Client: Here is the target, a bacterial plasmid stabilization system protein: MVIKYKPKFERELKTIFDFIAKDSLSRAREFRNELIAKIERTAQTPLICRKSINFDDESIRDLIFKSYVIPYAIENGAIYVLGIYKANEWQA

And the starting nanobody, numbered sequentially along its chain: QVQLQESGGGLVQAGGSLRLSCAASGRTSSINSIGWFRQAPGKEREFVAAILIAYGFTKYVDSVKGRFTISRDNSKNTVYLEMNSLKPEDTAVYYCGAVVSEPISMTNPGRFDYWGQGTQVTVSS

The predicted pose of the binder on its target:
């Protein structure tokens, strides 16, 4: 499936990336690369993840990566990556 | 409290275009999604299009895909529905609704917390 990254996800990922990079740029790059690879694998079988806990919509799913939750939506043969947040820190 | 006011409806020939507006006022920062629904006489209110405010993610009912576009004006608390290539079967009262509660819905009218009064759209053949 085509993957479309929403601006909120990109902003939130940048915040996480910059936090990790304060310690180690290498670890921040590894985090981002592993996350993107997992998103790409998920796009091949997008219904394997559970329904998002924050939405009343079966087409919105939660991808879990380390301690982070990545809500994404399945629509029109594409995946829309909506955001990324640490568990228990969700804000709509 | 949130108040919603629709505008932009009217009479138009088949193949024509209209732009509906949904102006929100009150506690607009609490709005999670805004949706357009329509109701023809004798029918239930049906989903047309919606937008997740924080995410800019949009959904449409299949019958309007490619013809209708929902968008948001960040500076005016207003959501628009651009309707092109209108057909007689698009004739209905169009309502905008807002979701402030969780879990956030886009398509289920029973989950919408606030509604406008509606604006009539009539498409003549």

How does it sit?

Consultant: All structures and binding effects here are computed, not measured. In CDR2, the binder's L52 rests on target F55, Y55 touches target K8, F55 and L82, and F57 lies across a strand surface. Binder K59, K65 and R111 form salt bridges with target D57, E75 and D56, respectively. In CDR3, I104 pairs its backbone with target N54 and D56. Each trial is compared with the baseline, the best design so far.

Client: How does I53W, in CDR2, affect the thermodynamic favourability of binding?

Consultant: It is predicted to be essentially unaffected. Neither isoleucine nor tryptophan makes lasting contact with the target, so the baseline stays.

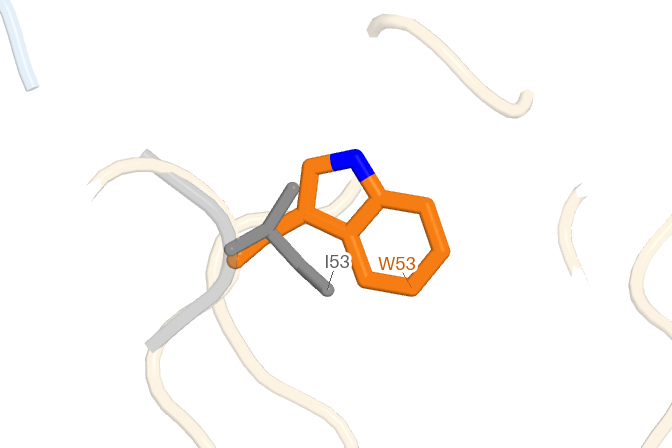
I53W, with no target residue close enough to draw; close-ups show old side chains gray, new ones orange and target residues blue. Each close-up shows one of several predicted models, with close polar atoms joined by dashes; the text counts only contacts that most of the models share.

Client: Say whether L52V, next door, raises binding.

Consultant: It doesn't; predicted binding falls sharply. Leucine packs against target F55, whereas the valine variant cannot be placed reliably. The shorter side chain may fail to reach that ring.

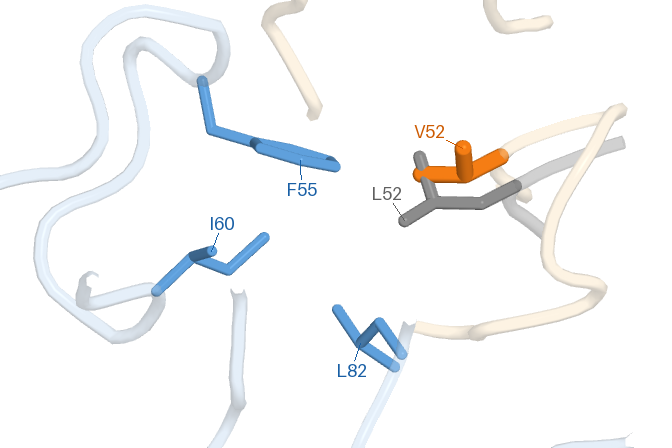
L52V with target F55, I60 and L82.

Client: Weaker or stronger: the binder with E102R, in CDR3?

Consultant: Stronger, by prediction, and this becomes the baseline. Both side chains lie against target W90, so the contacts alone don't explain the gain. A positive charge plausibly suits this acidic part of the target better.

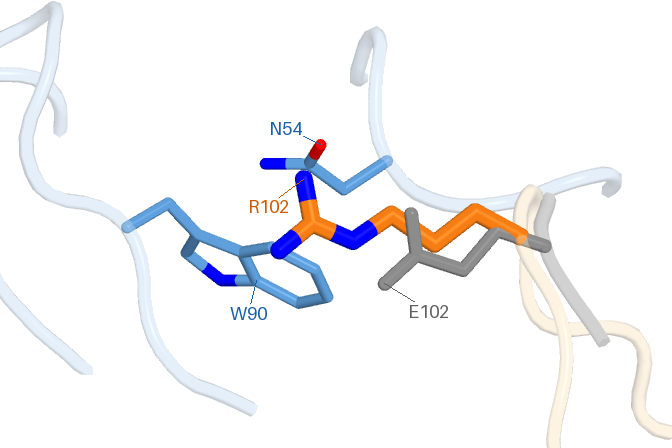
E102R with target N54 and W90.

Client: Do I104T and R111H together improve binding?

Consultant: No, they give a large predicted regression. Threonine keeps the backbone pairing and the contact with target F55 but loses target W90. Histidine replaces the salt bridge to target D56 with a hydrogen bond. Reduced hydrophobic packing and lost charge could both contribute.

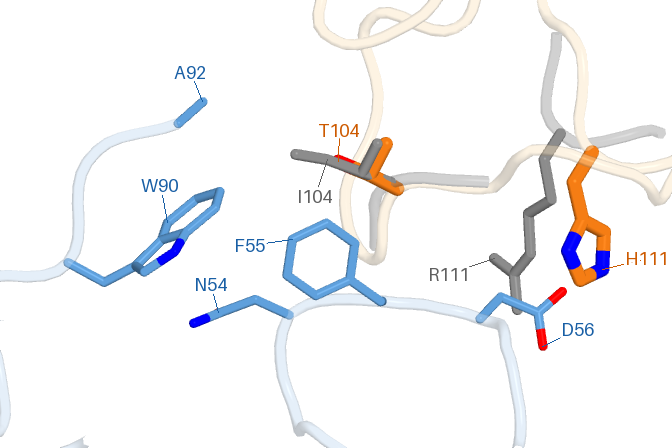
I104T and R111H with target N54, F55, D56 and W90.

Client: Would the Y55V variant, in CDR2, bind better or worse than the baseline?

Consultant: Much better, in the prediction, so it is carried forward. Valine gives up target F55, keeps K8 and L82, and adds K6. The backbones of binder V55 and A54 now hydrogen-bond to the target's terminal A92, while binder A54 touches target Q91 and binder R102 forms a salt bridge with target E89. Removing the bulky ring seems to let the target's tail settle against CDR2.

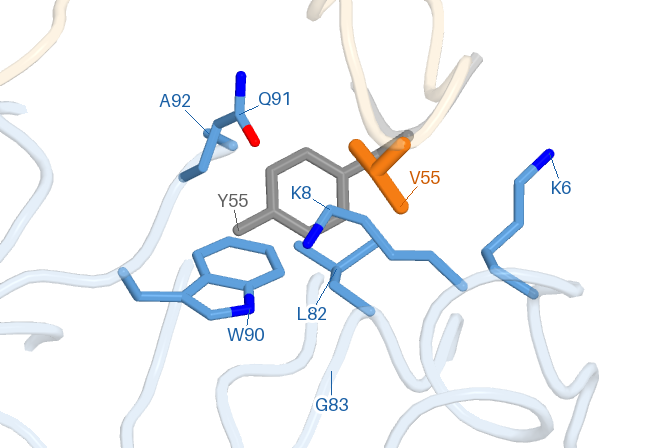
Y55V with target K6, K8, L82, Q91 and A92.

Client: What does L52F do to the favourability of binding?

Consultant: It goes down steeply in the model. Leucine's contact with target F55 gives way to a complex with no dependable pose. Since smaller and larger hydrophobic residues both fare poorly, this spot probably needs leucine's particular shape.

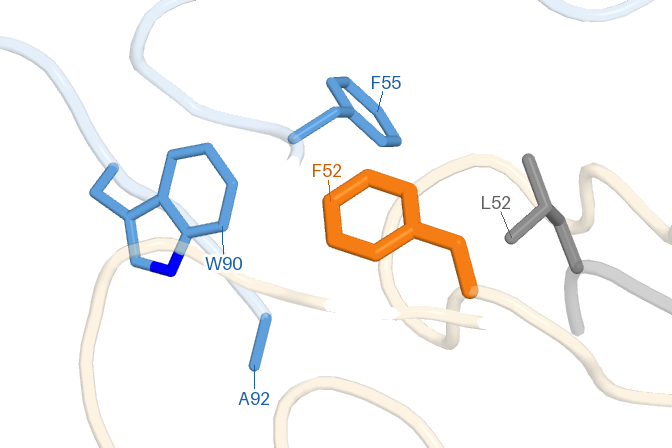
L52F with target F55, W90 and A92.

Client: Say whether F57Y with P103Y, one in CDR2 and one in CDR3, raises binding.

Consultant: It doesn't; the pair is expected to lower it greatly. Y57 keeps target A73, Y80 and L82 and hydrogen-bonds to E75. Y103 keeps target F55 and D56, adding N54 and a hydrogen bond to K51. However, binder K59 loses its packing on target E75, and binder K65 its bond to target N76. The new polar contacts may displace existing ones, though neither substitution can be blamed alone.

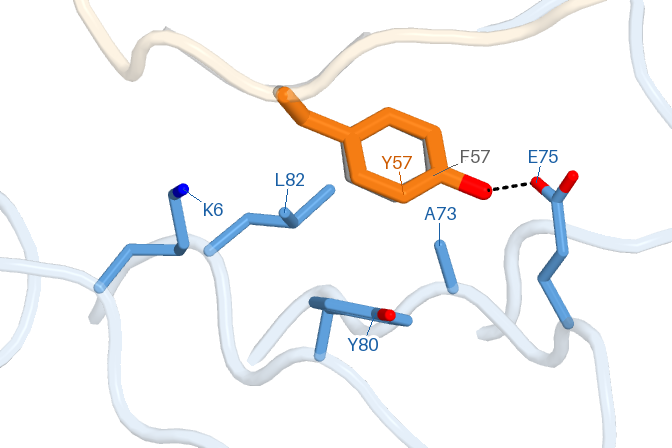
F57Y with target A73, E75, Y80 and L82.

Client: Weaker or stronger with V55Y and R102F?

Consultant: Far weaker, as modelled. Tyrosine regains target F55 and hydrogen-bonds to W90, but both backbone bonds to target A92 disappear. Phenylalanine packs against target W90 and A92, yet cannot reproduce arginine's salt bridge to E89 or its hydrogen bonds to N54 and the W90 backbone. Aromatic packing appears a poor exchange for that network.

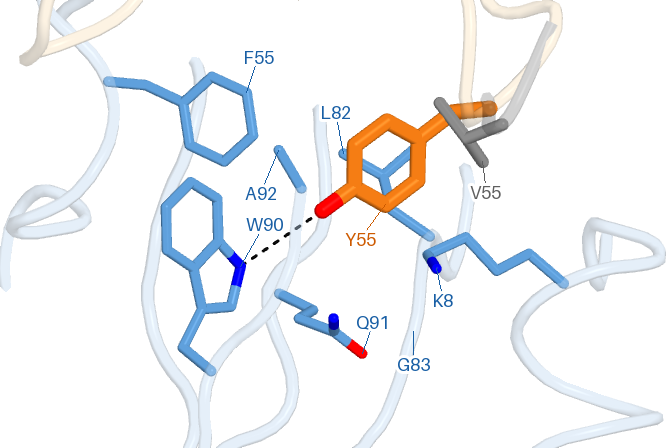
V55Y with target K8, F55, L82, W90 and A92.

Client: Is F57T alone an improvement?

Consultant: No, a large regression is predicted. Phenylalanine spans target A73, E75, Y80 and L82; with threonine, no convincing pose emerges. A small polar side chain probably cannot cover that broad patch.

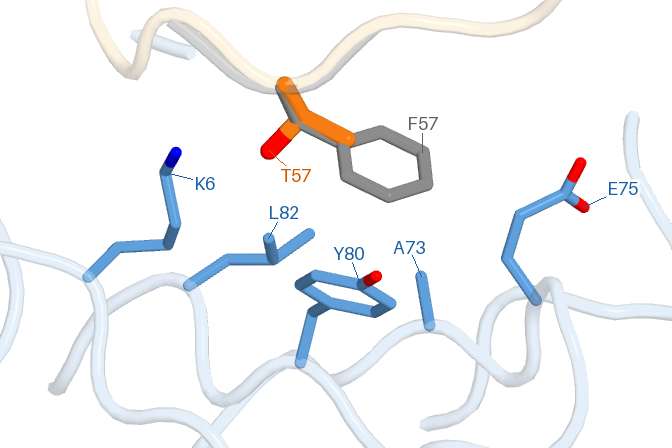
F57T overlaid on the baseline pose, with target A73, E75, Y80 and L82.

Client: Would A54T in CDR2 plus S105Y in CDR3 bind better or worse?

Consultant: Much worse than the baseline, by prediction. Alanine fits against target K8, Q91 and A92, while serine only grazes target D56. The variant has no trustworthy pose. Crowding of the target's tail by threonine is plausible, but the tyrosine could also be responsible.

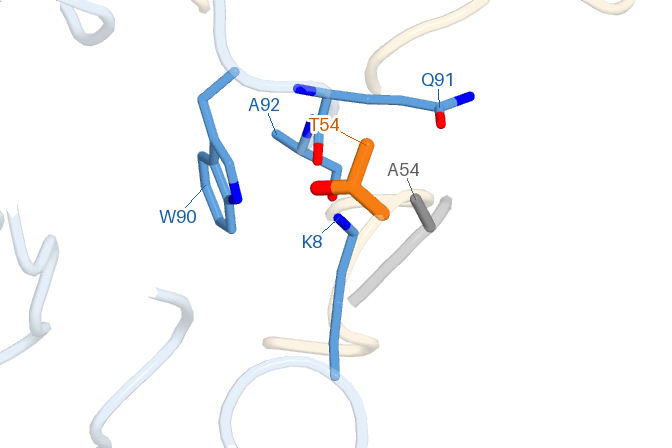
A54T overlaid on the baseline pose, with target K8, Q91 and A92.

Client: How is favourability affected by K59D in CDR2 with S105W?

Consultant: The computed favourability drops heavily, and the pose becomes uncertain. Lysine forms a salt bridge with target D57, hydrogen-bonds to S59 and touches E75, so aspartate would put a negative charge between two acids. Repulsion is likely, although the bulky tryptophan near target D56 may contribute.

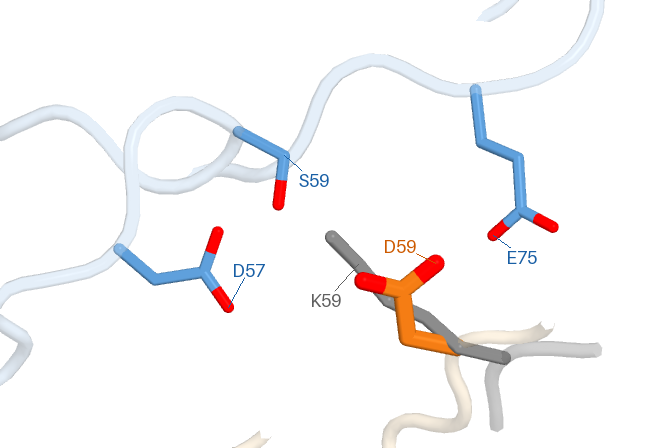
K59D with target D57, S59 and E75.

Client: Say whether V55E with I104L raises binding.

Consultant: It doesn't; modelled binding is far lower. Leucine preserves the backbone pairing and the contact with target F55. Glutamate gains a salt bridge to target K8, but its contact with target K6 and both CDR2 backbone bonds to target A92 are lost. Releasing the tail may outweigh the new charge pair, though leucine's share is unknown.

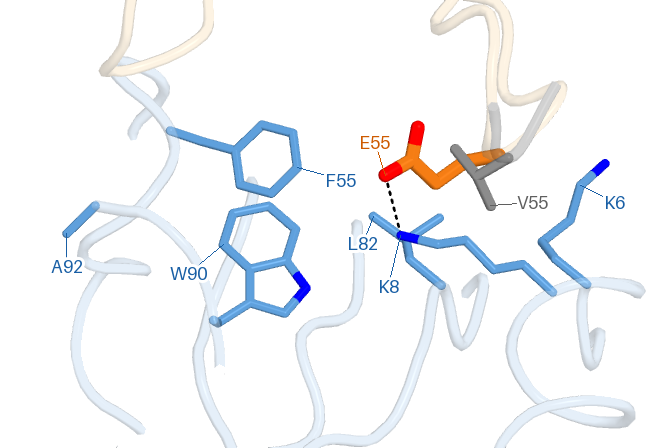
V55E with target K6, K8, L82 and A92.

Client: Weaker or stronger: the binder with P103N?

Consultant: Much weaker is the prediction. Proline packs against target F55 and D56. Asparagine hydrogen-bonds to the D56 backbone but leaves F55, and binder R102 loses its bond to target N54. Proline's rigid ring may hold CDR3 in the shape its neighbours need.

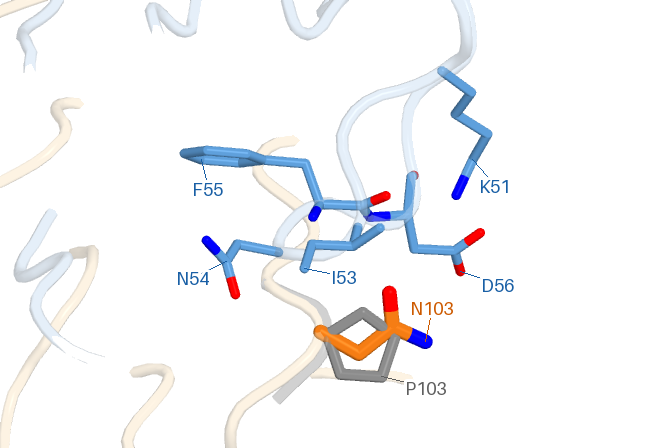
P103N with target N54, F55 and D56.

Client: Does F57S represent an improvement?

Consultant: No, it is a major predicted setback, with no reliable placement on the target. Like threonine, serine presumably leaves the patch around target Y80 and L82 uncovered.

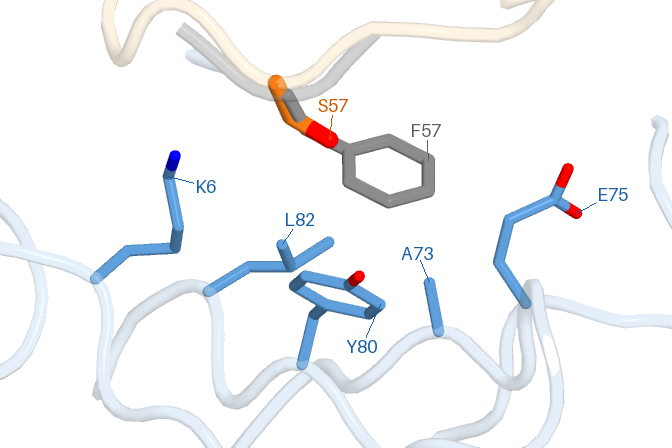
F57S overlaid on the baseline pose, with target A73, E75, Y80 and L82.

Client: Would S33A in CDR1, together with I53W, bind better or worse than the baseline?

Consultant: Better, according to the model, and both are kept. Position 33 makes no lasting target contact, and position 53 only brushes target A92, before and after. Binder V55 gains packing on target W90, while binder A54 loses packing on target A92 but keeps its backbone bond. The effect may come indirectly through loop shape. I53W alone was neutral on a different baseline, so the credit cannot be assigned.

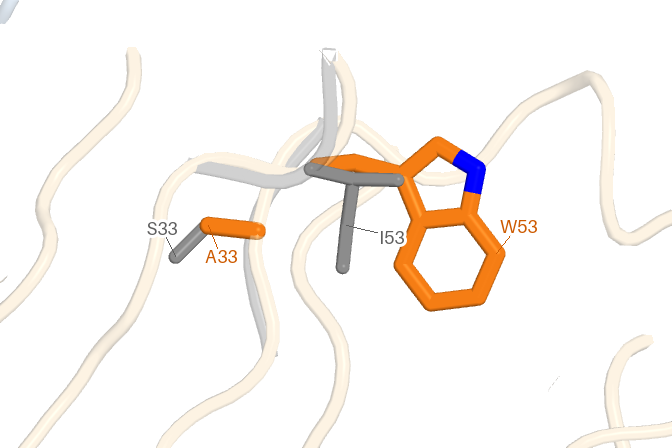
S33A and I53W, with no target residue close enough to draw.

Client: How do I104V and R111K affect favourability?

Consultant: It is predicted to go down. Valine retains the backbone pairing and the contact with target F55, but lysine hardly reaches target D56, where arginine makes a salt bridge. Positive charge alone may not suffice, although valine's smaller size could matter too.

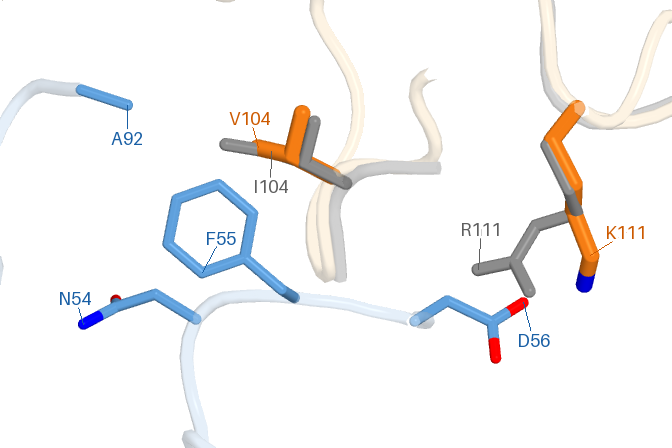
I104V and R111K with target N54, F55 and D56.

Client: Say whether F57S raises binding on the present baseline.

Consultant: It doesn't; predicted binding again falls sharply, with no credible pose. The changes at binder positions 33 and 53 apparently cannot compensate for losing the ring against the target's strands.

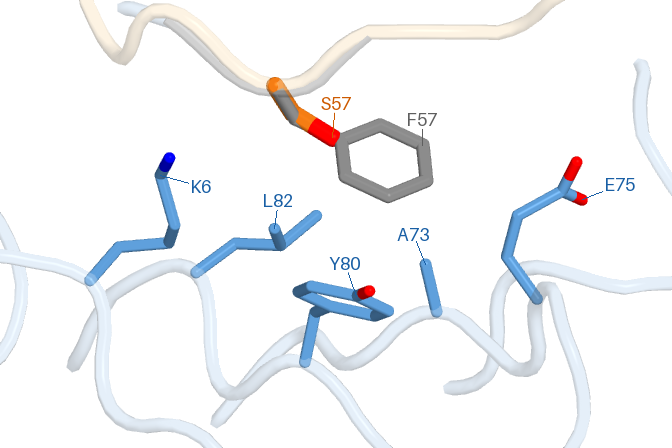
F57S overlaid on the baseline pose, with target A73, E75, Y80 and L82.

Client: Weaker or stronger with N32I, in CDR1?

Consultant: Far weaker, as computed. Both asparagine and isoleucine only skim target A92, though binder V55 loses its contact with target W90. That hardly explains so large a drop; asparagine may help shape the binder's loops.

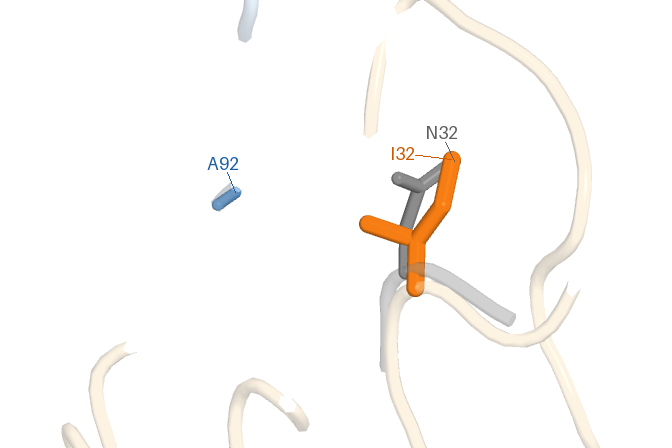
N32I with target A92.

Client: Is N32L with I104V an improvement?

Consultant: No, a large regression is expected. Leucine stays at the fringe of target A92, like asparagine, and valine keeps isoleucine's contacts with target N54, F55 and D56. The contacts offer no explanation. The result agrees with N32I, but valine's effect is not separated out.

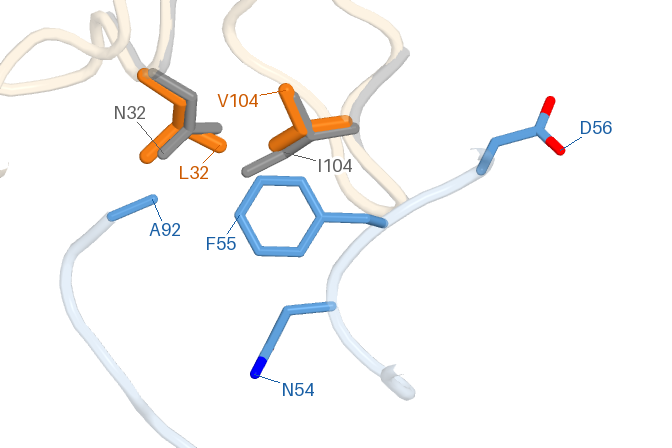
N32L and I104V with target N54, F55, D56 and A92.

Client: Which design comes out best overall?

Consultant: The one carrying S33A, I53W, Y55V and E102R. It has a confidently modelled interface and is predicted to bind far better than the start. Its sequence is: QVQLQESGGGLVQAGGSLRLSCAASGRTSSINAIGWFRQAPGKEREFVAAILWAVGFTKYVDSVKGRFTISRDNSKNTVYLEMNSLKPEDTAVYYCGAVVSRPISMTNPGRFDYWGQGTQVTVSS

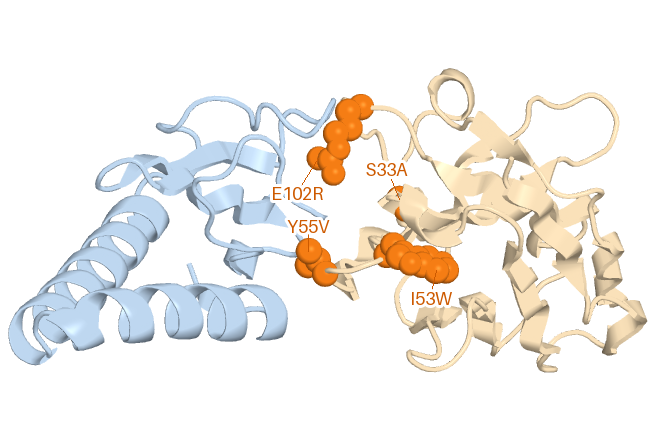
The final complex, with the target pale blue, the binder pale orange and side chains that differ from the start as orange spheres.

Client: So what does this target want from a binder?

Consultant: The predictions favor a hydrophobic centre: leucine at binder position 52, proline at 103 and isoleucine at 104 around target F55, with phenylalanine at 57 covering target A73, Y80 and L82. They favor compact residues at 54 and 55, alanine and valine, whose backbones can pair with target A92. Around these, positive side chains meet the target's acids: binder K59 with target D57, K65 with E75, R102 with E89 and R111 with D56.

They argue against resizing binder L52, putting small polar residues at 57, restoring tyrosine at 55, replacing P103 with asparagine or making N32 hydrophobic. More tentatively, since these were paired substitutions, they discourage acids at 55 or 59, added bulk at 54 or 105, and replacing either arginine. An extra hydrogen bond or salt bridge is not predicted to pay when it comes at the expense of the packing and backbone pairing already in place.